The target is a YlxR domain-containing protein from Desulfobulbales.

Target sequence: MEPIRTCVACGRKGEKSALQRFVWGEDSPIRDTDGCAPGRGAYCCRDERCLERFAGQRKKWKRVFRL

Starting nanobody, numbered sequentially along the chain: EVQLQASGGGLVQAGGSLRLSCAASGRIGRILTTAWFRQAPGKEREFVTAINWSDGSTSYTDSVKGRFTISRDNAKNTVYLEMNSLKPEDTAVYYCATFILEPALVPGQPELNNYWGQGTQVTVSS

In silico complex, binder last:
């Protein structure tokens, strides 16, 4: 069974593969296209509204990525 | 593919001003946010300022508040950083980074990508 993750923008739960995964780069999120990048992942619905909110939540990224 | 060009750096006396530009070109989708970062010699890269393209809201690191202003020109896909009252501690390579929502390649599956420009050197002499 695939793990369940929560969208950081809207709070909806979904299977890991149904969400877009990001990891922390040097000083900003980077997209993890393969799902295999090391480190804590943040997940977001594949939806314009969720992605826009995530991209605009700079002040929350430290908490999201546990930095 | 998207390319960012950061420009406008140079050498300036303390108290002076510079204006940096970050121009996006290529196959540009919808620009969501642009941020400026800087890296001084021997230091970690640090956040300076950001602007949200949808509502124009801005944020600034404390050390530049009141001195730096970020703005955007939607028609030119360009972000500007006006730097006033420059201090020697502002000396750094300045980088811009932009989150872009790419056009849906598969219906209902937009992609959010982060792009970085090459740096532009700002040197403030005392």
């Amino acid at each position: 069974m695939e793990p369940i993750r929560t969208c950081v923008a809207c709070g909806r739960k979904g299977e890991k593969s149904a969400l877009q995964r990001f990891v922390w780069g040097e000083d900003s999120p980077i997209r993890d296209t393969d799902g295999c990048a090391p480190g804590r992942g943040a997940y977001c619905c594949r939806d314009e509204r969720c992605l826009e909110r995530f991209a605009g939540q700079r002040k929350k990224w430290k908490r999201v990525f546990r930095l | 593919e998207v390319q960012l060009q950061a420009s406008g750096g140079g050498l300036v006396q303390a108290g002076g001003s510079l204006r940096l530009s970050c121009a996006a070109s290529g196959r540009i989708g919808r620009i969501l946010t642009t941020a400026w970062f800087r890296q001084a010699p021997g230091k970690e890269r640090e956040f300076v300022t950001a602007i949200n393209w949808s509502d124009g809201s801005t944020s600034y690191t404390d050390s530049v508040k009141g001195r730096f202003t970020i703005s955007r020109d939607n028609a030119k896909n360009t972000v500007y950083l006006e730097m006033n009252s420059l201090k020697p501690e502002d000396t750094a390579v300045y980088y811009c980074a932009t989150f872009i929502l790419e056009p849906a390649l598969v219906p209902g599956q937009p992609e959010l990508n982060n792009y970085w420009g090459q740096g532009t050197q700002v040197t403030v002499s005392s």

Every structure and outcome here comes from a prediction model, and none has been measured in the lab.

The first step is E111G, in the nanobody's CDR3, and the model finds the mutant less likely to bind. E111 lies against the target's R31 and forms a salt bridge with it. Glycine removes the charge and loosens the backbone, which this design seems unable to absorb: the model no longer places it with confidence. The starting design remains the running best.

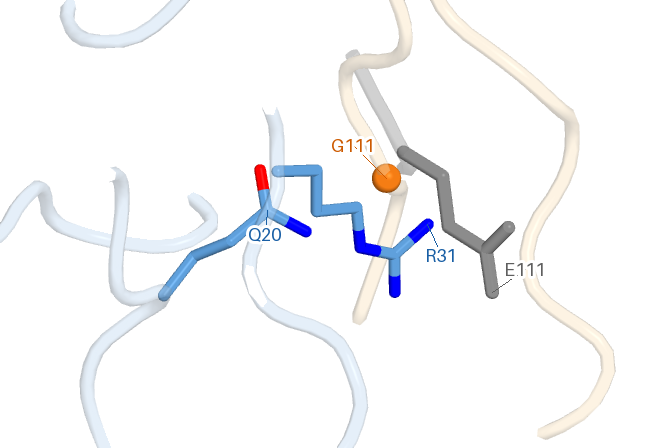
E111G near the target's Q20 and R31, with the old side chain in gray, the new one in orange and target residues in blue. Here and below, any dashes link polar atoms that lie close in one sampled model; the description keeps to bonds found in a majority of the models.

L32V, in CDR1, makes binding more likely by the model and is carried forward. Leucine rests on the target's helical residues E52 and A55, while the shorter valine reaches only E52. The binder's L112 also loses touch with the target's F54. Since contacts are only lost, they don't explain the gain.

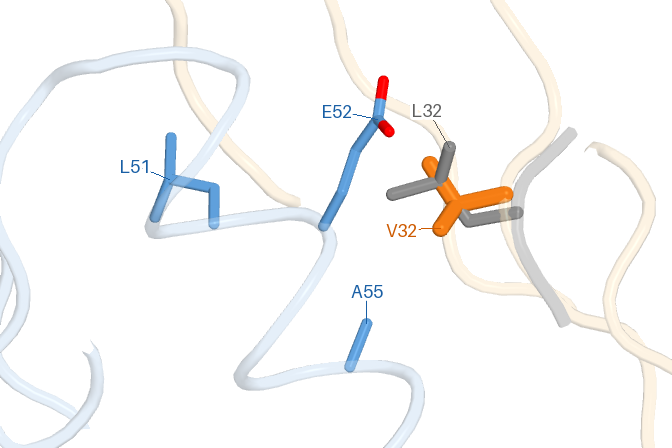
L32V beside the target's L51, E52 and A55.

With F99W in CDR3, the predicted chance of binding falls, and the mutation is dropped. Phenylalanine sits against the target's P29, A55 and W61. Tryptophan keeps W61 but trades the other two for S28, and the binder's N114 loses its hydrogen bond to S28. Some new contacts appear elsewhere, but the double ring seems too bulky to sit where the single ring does.

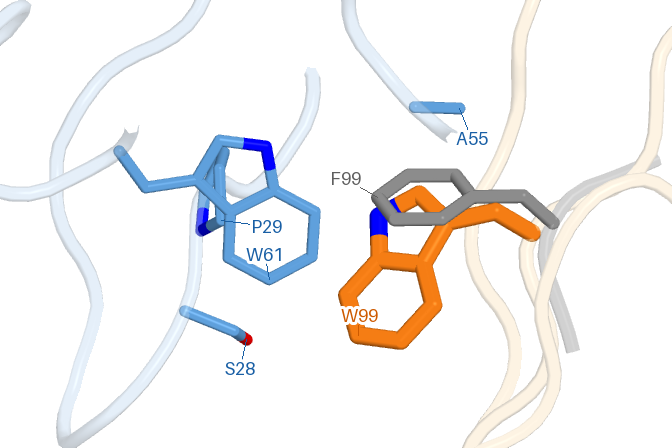
F99W among the target's S28, P29, A55 and W61.

Next comes A35Y in CDR1, which the model rates as more likely to bind. Alanine only grazes the target's R58. Tyrosine lies against R58 and W61 and hydrogen-bonds to the backbone of A55, so it probably fills unused space while anchoring its hydroxyl. In the framework, W116 gains a hydrogen bond to the target's S28, and F37 comes away from the target's D27. Y35 joins V32 in the running best.

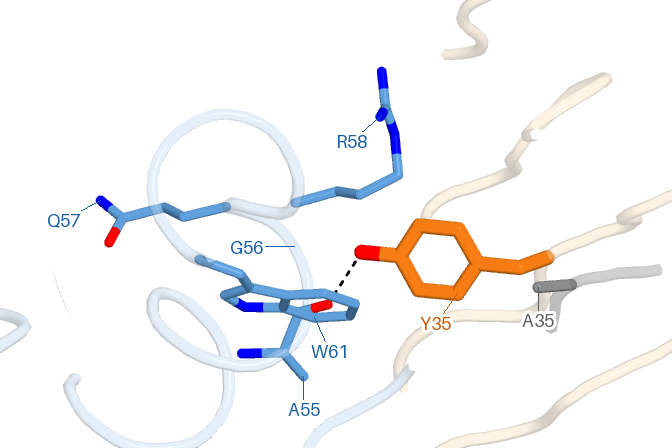
A35Y alongside the target's A55, G56, Q57, R58 and W61.

N114Y, in CDR3, leaves the design far less likely to bind in the model. Asparagine hydrogen-bonds to the target's S28 and to the backbone of P29, whereas tyrosine merely leans on S28. This polar edge of the site appears to need a hydrogen-bonding partner more than a ring, and N114 stays.

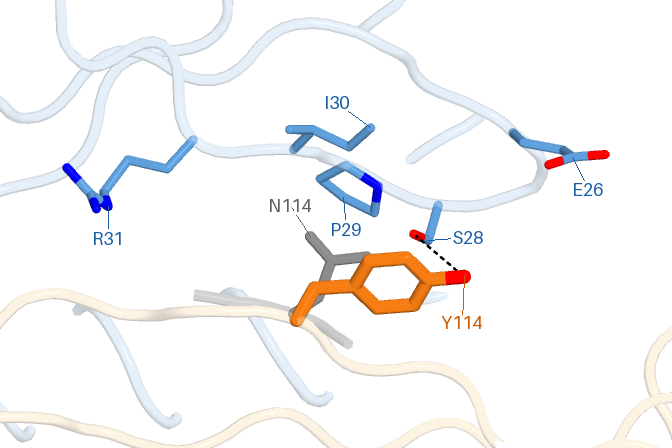
N114Y next to the target's E26, S28, P29, I30 and R31.

The model also judges R30W, in CDR1, less likely to bind. Arginine forms salt bridges with the target's E48 and E52, which lie a helical turn apart. Tryptophan has no charge to offer this acidic patch and finds no lasting contact with the target. The running best keeps its arginine.

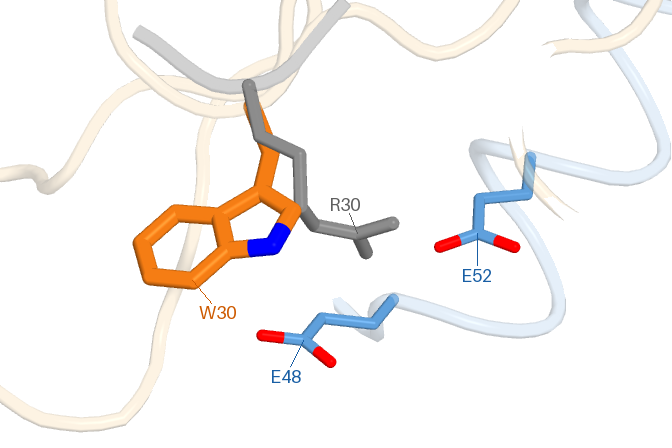
R30W with the target's E48 and E52.

After L101P in CDR3, binding is predicted to be much less likely. Leucine nestles against E48 and L51 on the target's helix, and with proline the model cannot settle on a binding position. Proline shortens the hydrophobic reach and constrains the backbone, and either could be the cause. The mutation is discarded.

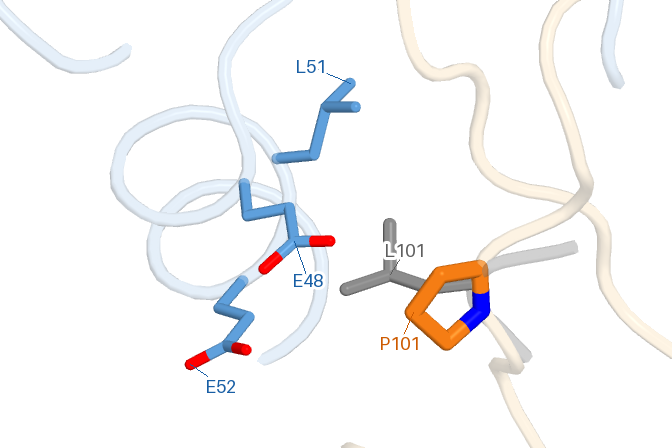
L101P near the target's E48, L51 and E52.

The combination Y35W/F99Y/L112A makes the design far less likely to bind, by the model. In the running best, Y35 and F99 both meet the target's A55 and W61, while L112 in CDR3 lies against its F22, L51 and A55. The triple mutant has no reliably modelled position on the target. Shrinking L112 plausibly leaves a hydrophobic gap, but this step cannot assign blame to any one mutation, and none is kept.

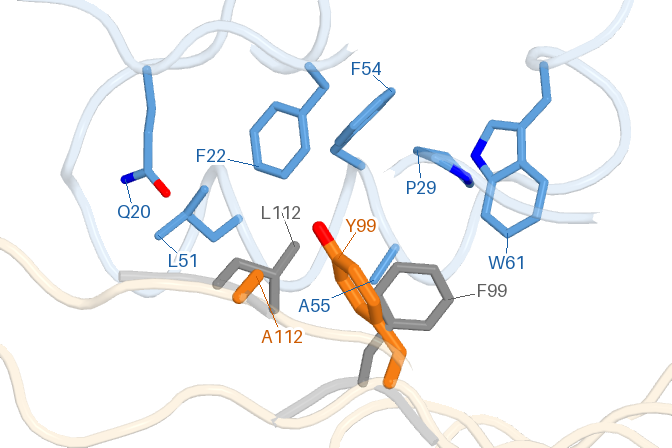
L112A and F99Y with the target's Q20, F22, P29, L51, F54, A55 and W61.

P110Y, in CDR3, raises the modelled likelihood of binding and becomes part of the running best. Like the proline, tyrosine touches the target's D47 and E48 and makes a backbone hydrogen bond to Q20. What is new is a hydrogen bond between its backbone and that of the target's R46. Proline has no backbone NH to donate, so the benefit may come from freeing the main chain as much as from adding an aromatic ring.

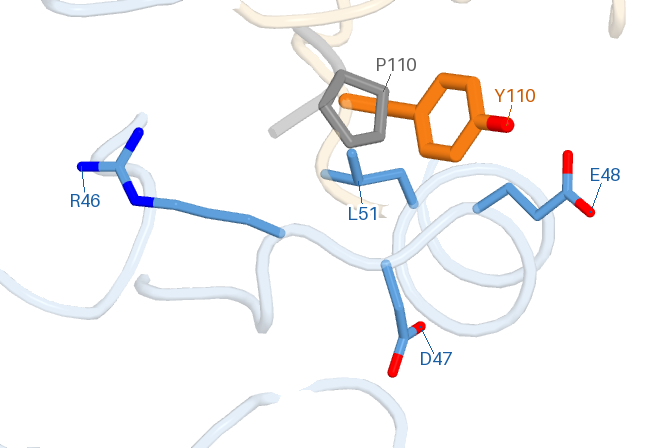
P110Y beside the target's R46, D47, E48 and L51.

With T33V/F99Y/N114Q, the model again finds binding more likely, and all three mutations are carried forward. V33 in CDR1 rests on the target's A55 as threonine does, now with a wholly nonpolar side chain. Y99 keeps its ring against A55 and W61 and hydrogen-bonds to the backbone of P29. Q114 gives up its own bond to that backbone but holds on to S28, while the binder's W116 loses its bond to S28. The job of bonding to P29 thus passes from position 114 to 99, though the gain can only be credited to the set.

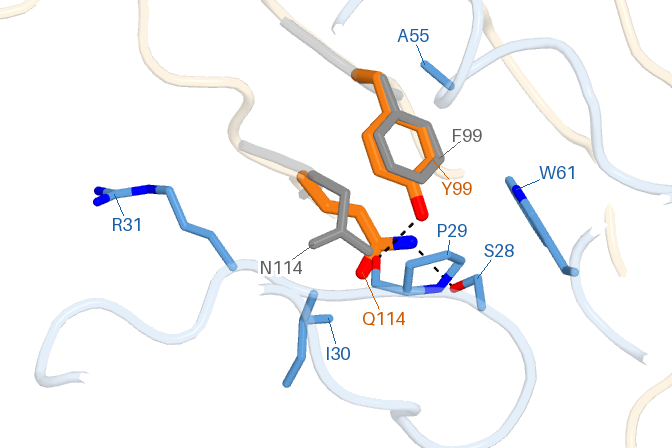
F99Y and N114Q among the target's S28, P29, I30, R31, A55 and W61.

G108L, in CDR3, leaves the design about as likely to bind as before, according to the model. Glycine only brushes the target's R46, and leucine does little more, skimming R46 and D47. The position seems too peripheral for a hydrophobic side chain to bury much surface, so the running best is unchanged.

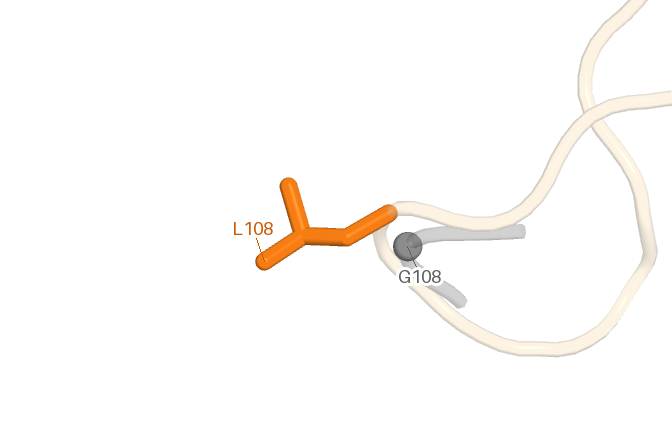
G108L, with no target residue close enough to be drawn.

Predicted binding becomes far less likely with L112W. Tryptophan keeps leucine's backbone hydrogen bond to the target's Q20 and its contacts with F22, L51 and A55, and it also reaches P29 and F54. However, the binder's Y99 switches its hydrogen bond from the P29 backbone to S28, and its N113 loses a hydrogen bond to the target's R31. The large ring probably fits only by displacing its neighbors, so touching more of the target does not help. L112 stays.

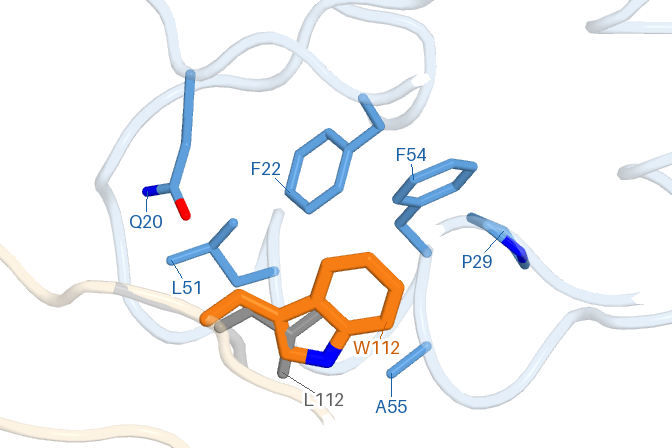
L112W among the target's Q20, F22, P29, L51, F54 and A55.

Y35W, now on its own, is much less likely to bind by the model and is set aside. Tryptophan still meets the target's W61, but it loses tyrosine's contact with R58 and the hydrogen bond to the A55 backbone. The site apparently suits tyrosine's particular shape and hydroxyl. This mutation may well have contributed to the drop seen with Y35W/F99Y/L112A.

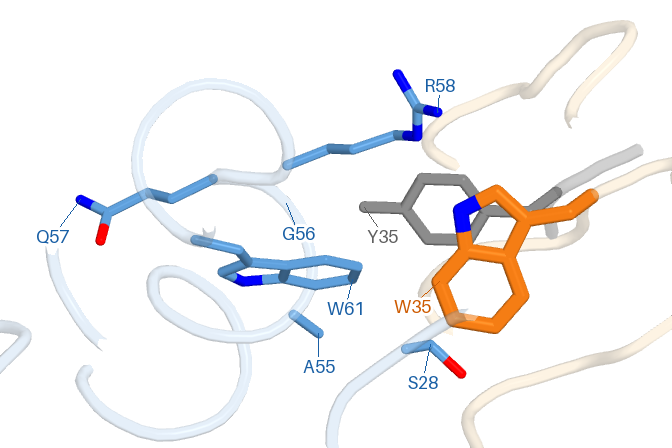
Y35W near the target's S28, A55, G56, Q57, R58 and W61.

V32L/Y35A/N113D lowers the predicted likelihood of binding, and the running best stands. Two of these mutations restore starting residues: L32 regains the target's A55, while A35 gives up W61 and the A55 hydrogen bond and hardly reaches R58. In CDR3, D113 turns a hydrogen bond with the target's R31 into a salt bridge. Undoing two earlier gains is a plausible reason for the decline, and it leaves the effect of the aspartate itself unknown.

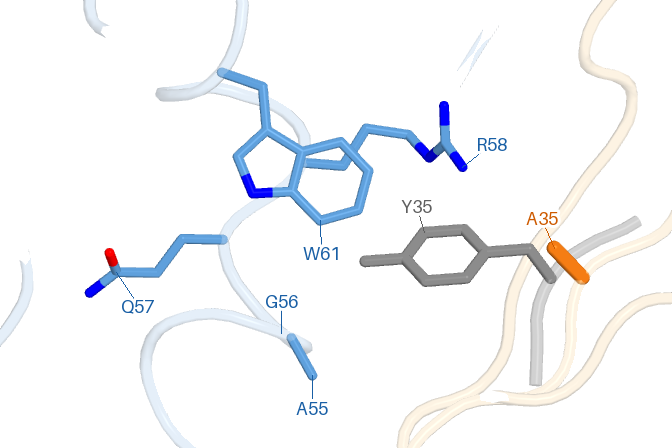
Y35A alongside the target's A55, G56, Q57, R58 and W61.

The model makes L112D far less likely to bind. Leucine sits in the hydrophobic patch formed by the target's F22, L51 and A55, and the aspartate mutant cannot be placed with any certainty. Burying a carboxylate among nonpolar side chains would strip away its water with little in return, which likely accounts for the result. Leucine is retained.

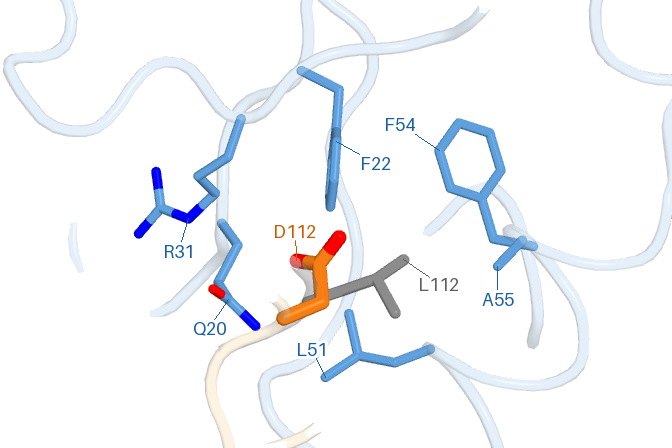
L112D with the target's Q20, F22, R31, L51, F54 and A55.

For N113Y, the modelled chance of binding drops steeply. Asparagine hydrogen-bonds to the target's R31, while tyrosine only lies against it. An aromatic ring can pair well with arginine, but here a compact polar partner seems to serve better, and the running best keeps N113.

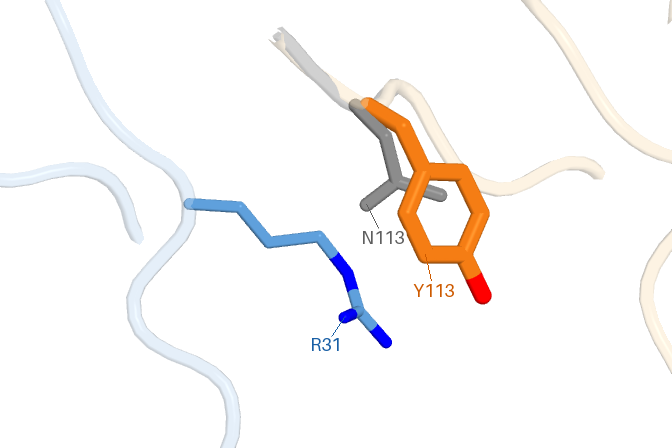
N113Y beside the target's R31.

Y99L gives a design that is much less likely to bind in the model, so it is not kept. Leucine still touches the target's A55 and W61, but it has neither the flat ring nor a hydroxyl for the P29 backbone. The framework also loosens its hold on the target's D27, with R45 losing its salt bridge and W116 its contact. Taken with F99W, this suggests that the position is best filled by a single aromatic ring.

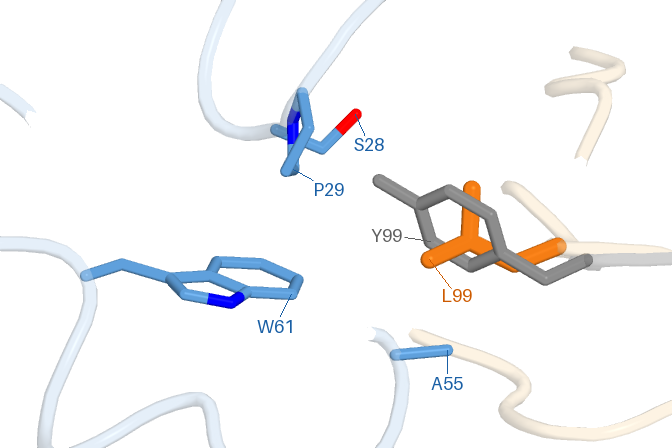
Y99L among the target's S28, P29, A55 and W61.

E111G, applied to the current running best, leaves the predicted likelihood of binding about the same and is not adopted. The salt bridge to the target's R31 disappears, and glycine makes only glancing contact with Q20, R31 and L51. The same mutation set the starting design back, so the interface may since have gained enough support elsewhere, perhaps including N113's bond to R31, to do without it. What a contact is worth depends on the design around it.

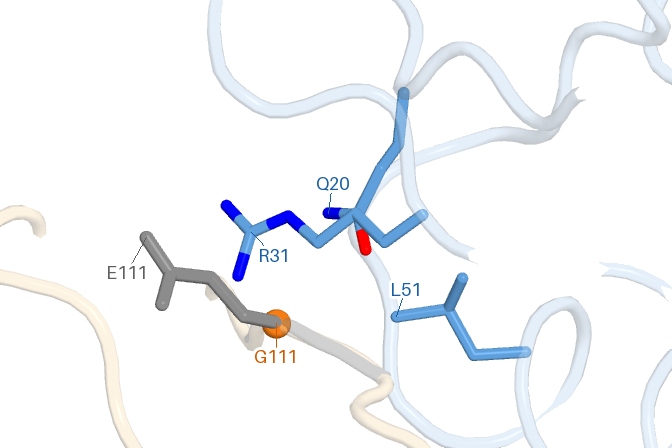
E111G near the target's Q20, R31 and L51.

The best design overall carries L32V/T33V/A35Y/F99Y/P110Y/N114Q. The model finds it far more likely to bind than the start and is confident about its interface.

Final sequence: EVQLQASGGGLVQAGGSLRLSCAASGRIGRIVVTYWFRQAPGKEREFVTAINWSDGSTSYTDSVKGRFTISRDNAKNTVYLEMNSLKPEDTAVYYCATYILEPALVPGQYELNQYWGQGTQVTVSS

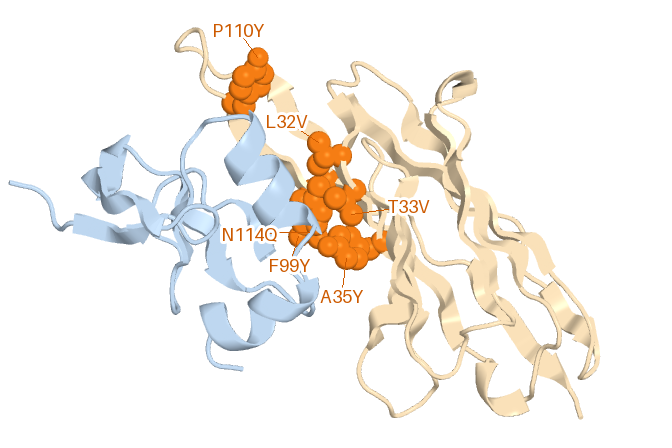
The whole final complex, with the target in pale blue, the binder in pale orange and the side chains that differ from the start as orange spheres.

The predictions favor a binder that covers this target's hydrophobic surface with side chains of just the right size. Leucine at binder position 112 suits the target's F22, L51 and A55, and leucine at 101 suits E48 and L51. Tyrosines at 35 and 99 lie against the target's W61 while hydrogen-bonding to the backbone at A55 and P29, respectively. Compact valines at 32 and 33 sit along the target's helix, and tyrosine in place of proline at 110 accompanies a backbone pairing with the target's R46.

Around that core, the model prefers matched polar partners: arginine at 30 for the target's E48 and E52, asparagine at 113 for R31, and an amide side chain at 114 for S28. The binder's framework residues F37, R45 and W116 surround the target's D27, although they were never mutated. The salt bridge from position 111 looks dispensable in the final design, and leucine at 108 adds nothing apparent.

The changes to avoid, by these predictions, are tryptophan at 30, 35, 99 or 112, a negative charge at 112, proline at 101, leucine at 99, and tyrosine in place of the hydrogen-bonding amides at 113 and 114.